Binding a Streptomyces SH3b domain-containing protein with a minibinder

The target is an SH3b domain-containing protein from Streptomyces.

Target sequence: MRKMTAALAAAGALALVVTVSQSAAAEGHGRGWYGVWADGVYVRDINAGNCIESPSTSNCPVIGQINSWDEVLVYCQIPGQSVGGNPYWVMVSPRGWDKYGIMSSYYVENSTNWIDGVPGPSGCVI

Starting minibinder sequence: KVPFSLFKKLYREGKMSAEDFNKIQQFMALIGPGEEGEEAARERRALLRRLAEENPELFAYLQ

Backbone model:
Amino acid sequence: MRKMTAALAAAGALALVVTVSQSAAAEGHGRGWYGVWADGVYVRDINAGNCIESPSTSNCPVIGQINSWDEVLVYCQIPGQSVGGNPYWVMVSPRGWDKYGIMSSYYVENSTNWIDGVPGPSGCVI
Amino acid sequence: KVPFSLFKKLYREGKMSAEDFNKIQQFMALIGPGEEGEEAARERRALLRRLAEENPELFAYLQ
Repeated sequence: MRKMTAALAAAGALALVVTVSQSAAAEGHGRGWYGVWADGVYVRDINAGNCIESPSTSNCPVIGQINSWDEVLVYCQIPGQSVGGNPYWVMVSPRGWDKYGIMSSYYVENSTNWIDGVPGPSGCVI
Repeated sequence: KVPFSLFKKLYREGKMSAEDFNKIQQFMALIGPGEEGEEAARERRALLRRLAEENPELFAYLQ
């Protein structure tokens, strides 16, 4: 055996052919209406202190809640406290509300954390 | 385009009424799904112009 099975040197190639480099493509259909997949989801006050600047459960007081039969109009998405492994928060108006709030993107019915086509913080503009 | 955070700042500082702040959000609800028509856009621009006249820092964004 030669050197060590140097052989396994070839095995190194397997380890190097990693598919880890492919990021999953974001999913979404831009600004618009999205479903909610859970019940009792909090929608929070965008007027509080640093809420929209740094969204979190401590910065953003609850103003109401929505359920799995609700829809939300998503306007922009903002990084903040991770919820369920999702670091994004969305500025939303639930259907039937006359105002915007913010909620964790974790509860938006979408297959990826970042919602494709929804602007980030620079798109929270009028 | 004017950042939402500027309207929030004006509202929290008492430089913008709750009524006007609600109107901003109503315009956002039309803009988001692409449903803002010419009349609504005209109303939005008029509101922003008045706010800019009352708050010079907002004028720079309307440029």

All structures and binding effects described here are predicted by computation rather than measured in a laboratory.

We begin with K8's neighbor helix, the binder's second, and the substitution M28W. The methionine rests against target Y75, Y100 and I126, and its backbone hydrogen-bonds to Y100. The substitution is predicted to impair binding, so the starting design remains the parent, the best design so far. The variant cannot be placed reliably on the target. A rigid indole may be too bulky for a space that a flexible methionine can fit.

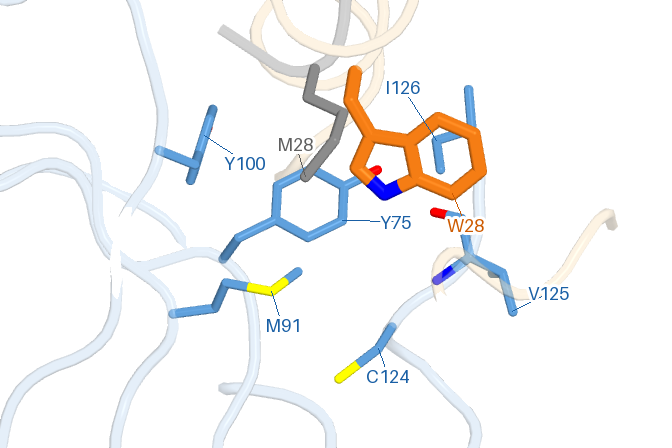
M28W overlaid on the parent's pose near target Y75, Y100 and I126, with the old side chain gray, the new one orange and target residues blue. Each close-up shows one of several predicted models, with close polar atoms joined by dashes; the description keeps to bonds found in a majority of the models.

The next step is K8S, in the binder's first helix. The lysine hydrogen-bonds to the backbone of target I46, A48 and G49, touches I46, N47 and I52, and forms a salt bridge with E53. The modelled interface improves greatly, and this variant becomes the parent. Serine touches and hydrogen-bonds to target N47, while binder F4 loses contact with target I52. The lost contacts do not explain the gain, but a short polar group may suit this loop because it avoids the cost of immobilizing and partly burying a long, charged side chain.

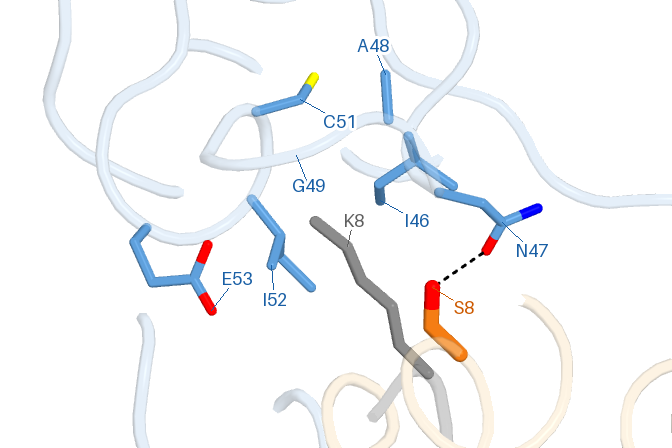
K8S beside target I46, N47, A48, G49, I52 and E53.

One turn along the same helix comes R12Y. The arginine lies against target N47 and hydrogen-bonds to its backbone. The predicted effect is strongly negative, and arginine stays. Tyrosine still touches N47 but makes no hydrogen bond, and binder Q25 stops packing against target Y100. This suggests that the target loop needs a well-placed hydrogen-bond donor here.

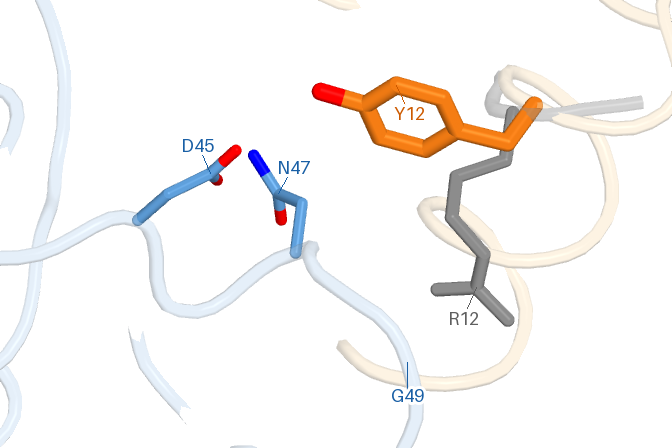
R12Y with target D45, N47 and G49.

R44M alters the binder's third helix, where arginine only grazes target I126. This step is expected to hurt considerably and is dropped. Methionine does settle against I126, but binder K1, F4 and I24 all lose their packing with that residue. The new contact seems to come at the expense of a better arrangement.

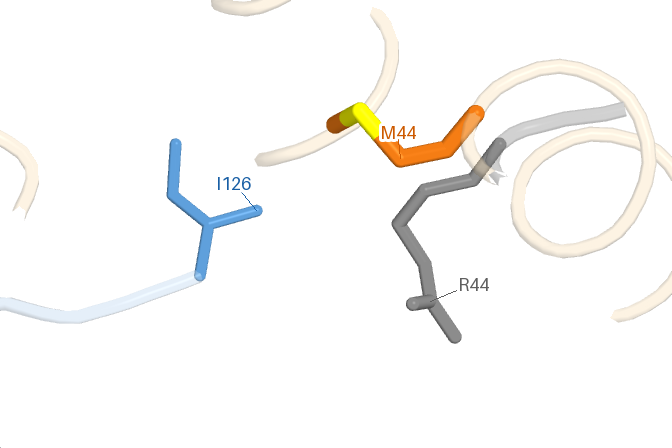
R44M next to target I126.

In the loop after the binder's second helix, P33Y replaces a proline that touches target L73. The modelled interface deteriorates, so proline is retained. Tyrosine reaches both L73 and W33 of the target, which leaves the result unexplained by contacts. Perhaps proline's restricted backbone helps shape the loop.

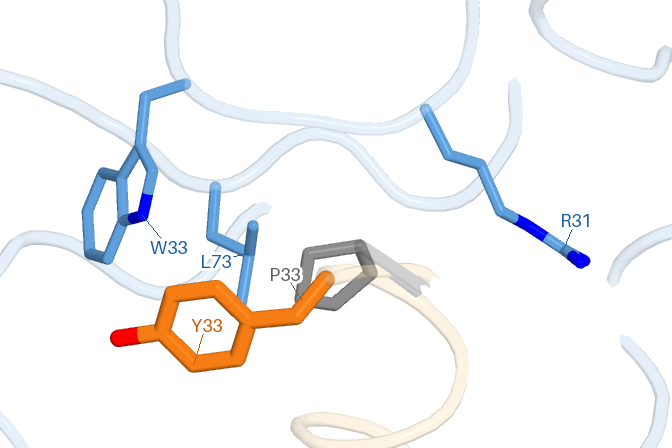
P33Y with target R31, W33 and L73.

F7K changes a residue of the binder's first helix whose ring leans on target I126. It is predicted to be very damaging, and the parent stands. No dependable bound arrangement emerges. The likely problem is a charged group placed where an aromatic ring covered a hydrophobic side chain.

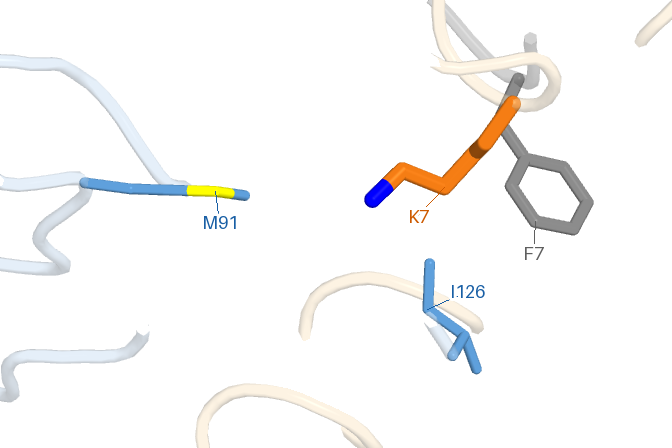
F7K superimposed on the parent's pose, with target M91 and I126.

The following step, Q25L, is in the binder's second helix. Glutamine lies against target K99 and Y100 and hydrogen-bonds to the backbone of Y100. Leucine is predicted to impair binding severely and is not kept. Its binding geometry is uncertain. Although similar in size, a leucine side chain cannot form a hydrogen bond, so the polar amide is probably what matters.

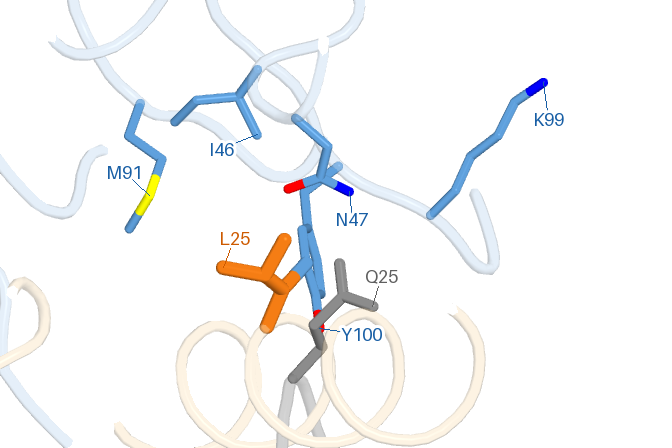
Q25L among target N47, M91, K99 and Y100.

V2L sits in the binder's N-terminal loop, where valine makes a backbone-to-backbone hydrogen bond with target I126. The predicted effect is negative, and valine remains. Leucine preserves that bond, so the contacts offer no explanation. Valine's beta-branched shape may better support an extended backbone.

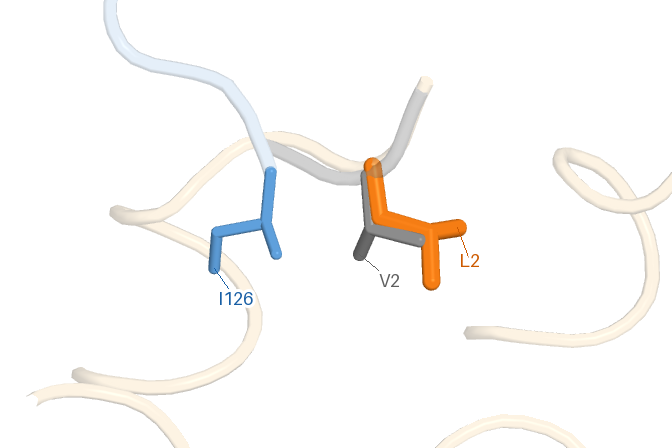
V2L alongside target I126.

A18P lies early in the binder's second helix, at an alanine with no lasting target contact. It is predicted to be tolerated, with no clear gain, and the parent is unchanged. Proline makes no stable contact either. Helices often accept proline in their first turn, which may be why it costs so little.

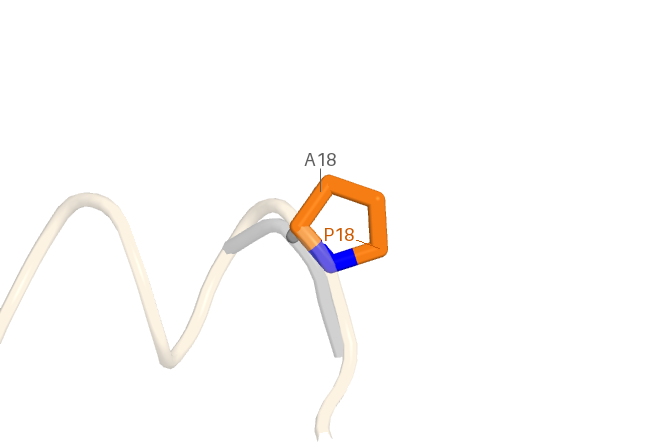
A18P, with no target residue near enough to be drawn.

At the other end of that helix, G32A replaces a glycine that only brushes target R31, G32 and Y75. The substitution is predicted to be advantageous and joins K8S in the parent. Alanine nestles against target R31, L73 and Y75. Its methyl group plausibly fills a small gap over the target strand, and alanine also favors a helix more than glycine does.

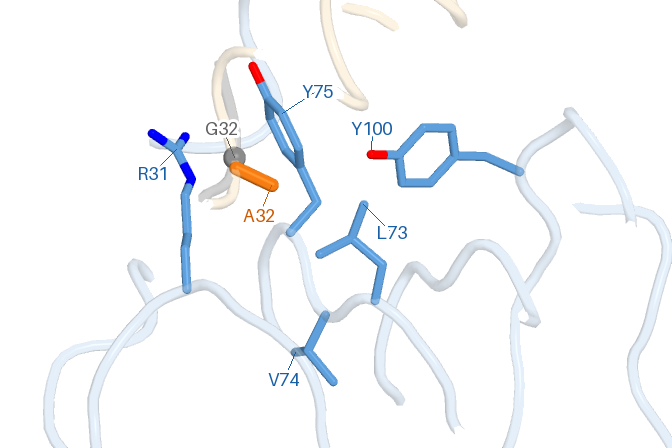
G32A facing target R31, L73, V74 and Y75.

P3R returns to the binder's N-terminal loop, where proline makes glancing contact with target C124, V125 and I126. It is expected to hurt badly and is set aside. The model finds no convincing way to dock this variant. Proline may matter mainly by holding its binder neighbors, V2 and F4, in position for their backbone hydrogen bonds to the target.

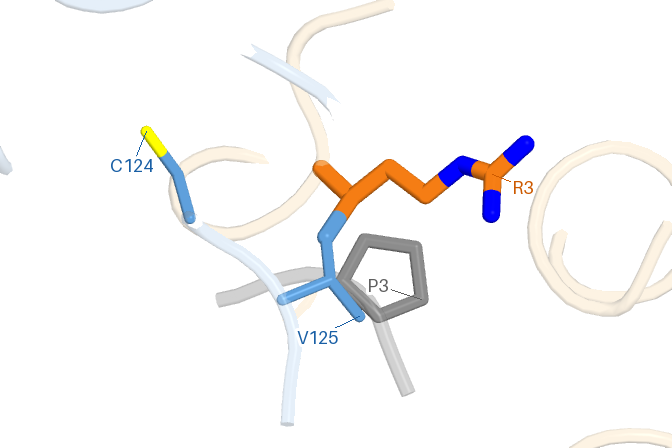
P3R near target C124 and V125.

F7D revisits the binder phenylalanine that covers target I126. The predicted effect is strongly negative, and phenylalanine is kept. As with lysine, the complex cannot be modelled with confidence. Since both charges fare poorly, the shared cause is probably the loss of a large hydrophobic ring, which may support the binder's fold as well as the interface.

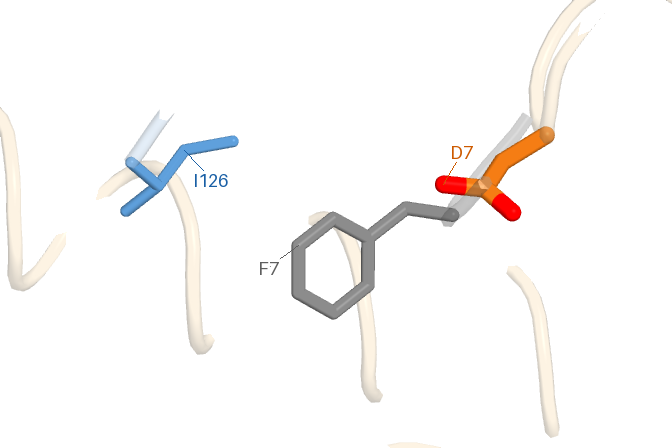
F7D overlaid on the parent's pose beside target I126.

F4R falls at the start of the binder's first helix. The phenylalanine contacts target I46, M91 and I126, and its backbone hydrogen-bonds to that of C124. Arginine is predicted to be highly damaging and is discarded. There is no trustworthy pose from which to read new contacts, but these nonpolar target side chains would offer little compensation for burying a charge.

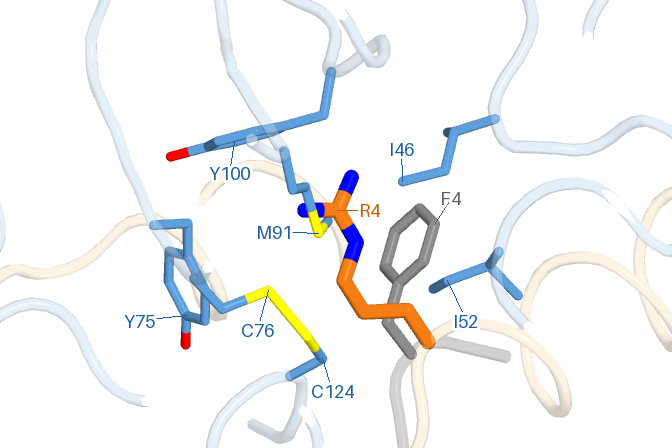
F4R placed on the parent's pose among target I46, I52, M91 and C124.

A29K is in the binder's second helix, where alanine hydrogen-bonds through its backbone to target Y100. This step is predicted to improve binding, and the parent now carries K8S/A29K/G32A. Lysine lies along target L73, S93 and Y100 and hydrogen-bonds to the backbone of W97. Binder Q26 also gains a hydrogen bond to the backbone of target D98. Both parts of lysine appear useful, with the hydrocarbon stem providing packing and the amino group reaching the target loop.

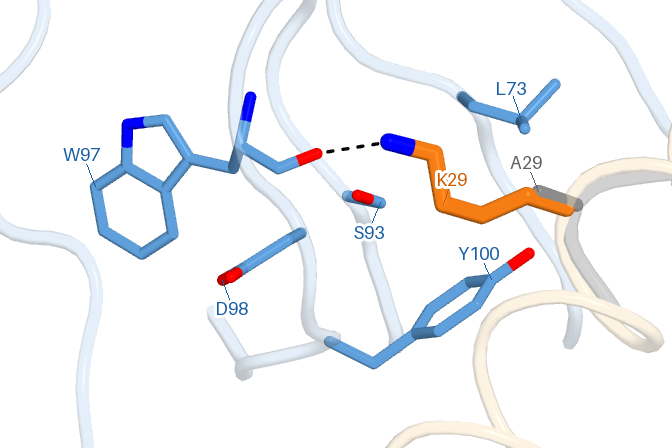
A29K with target L73, S93, W97, D98 and Y100.

F4R is then applied to this new parent, in which the phenylalanine touches target I46 and M91 and keeps its backbone bond to C124. Once more it is expected to hurt greatly, and it is not adopted. The variant again lacks a reliable placement. The contacts added by binder K29 apparently cannot make up for losing this hydrophobic anchor.

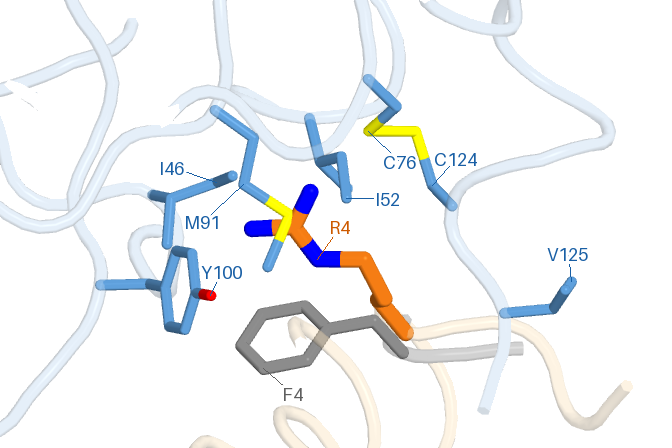
F4R overlaid on the updated parent's pose, with target I46, M91, C124 and V125.

I24R replaces an isoleucine of the binder's second helix that sits against target I126. The substitution is predicted to impair binding sharply, so isoleucine stays. How this variant would sit on the target is unresolved. As at binder position 7, a charged side chain probably disrupts the nonpolar surroundings of target I126.

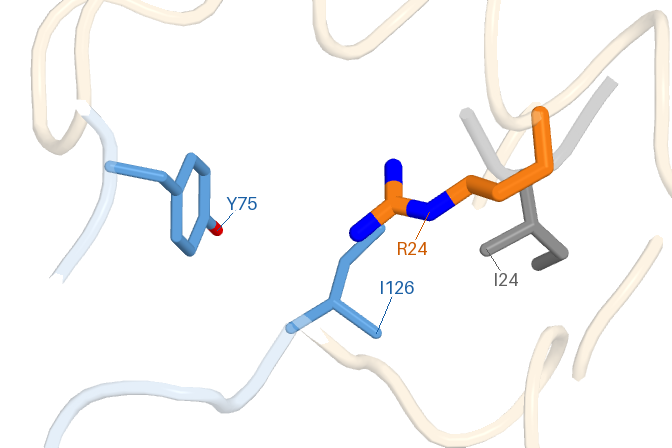
I24R superimposed on the parent's pose near target Y75 and I126.

K1R changes the binder's N-terminal residue, which rests on target V125 and I126. The predicted effect is about neutral, and the parent keeps lysine. Arginine touches the same residues, suggesting that either long, positively charged side chain can serve here.

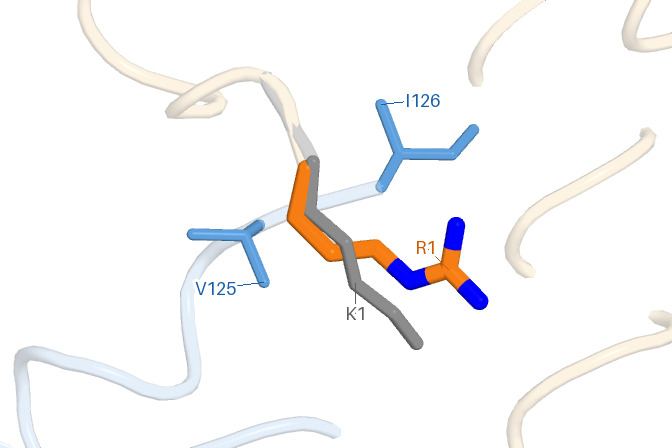
K1R beside target V125 and I126.

The best design overall is K8S/A29K/G32A. Its interface is modelled with confidence, and it is predicted to bind far better than the starting design.

Final minibinder sequence: KVPFSLFSKLYREGKMSAEDFNKIQQFMKLIAPGEEGEEAARERRALLRRLAEENPELFAYLQ

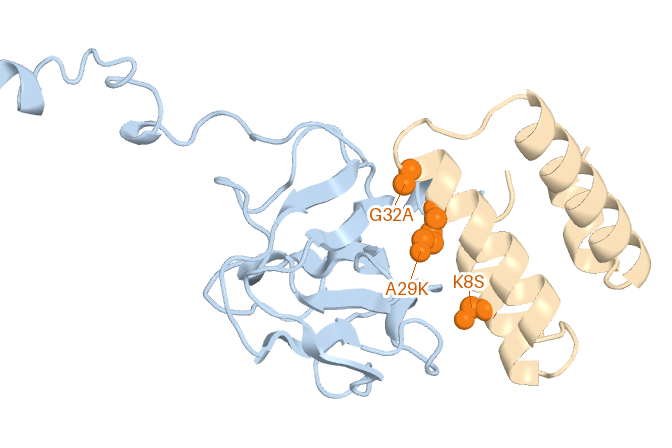
The whole final complex, with the target pale blue, the binder pale orange and the side chains that differ from the start as orange spheres.

The predictions favor a binder that meets the target's nonpolar residues with hydrophobic side chains. Binder F7, I24 and M28 surround target I126, with M28 also reaching target Y75, M91 and Y100, while binder F4 covers target I46 and M91. The backbones of binder V2 and F4 hydrogen-bond to the end of the target chain, and valine and proline are preferred at binder positions 2 and 3.

Around this center, the models favor polar groups of suitable reach. Binder S8 and R12 hydrogen-bond to target N47, and binder Q25, Q26 and K29 bond to the backbone of the target loop from W97 to Y100. Small nonpolar residues, binder A32 and P33, suit the surface around target L73.

The substitutions to avoid, by these predictions, are charges at binder positions 4, 7 and 24, replacements that lose the hydrogen bonds at 12 and 25, large aromatics at 28 and 33, and methionine at 44, whose added contact comes with the loss of others.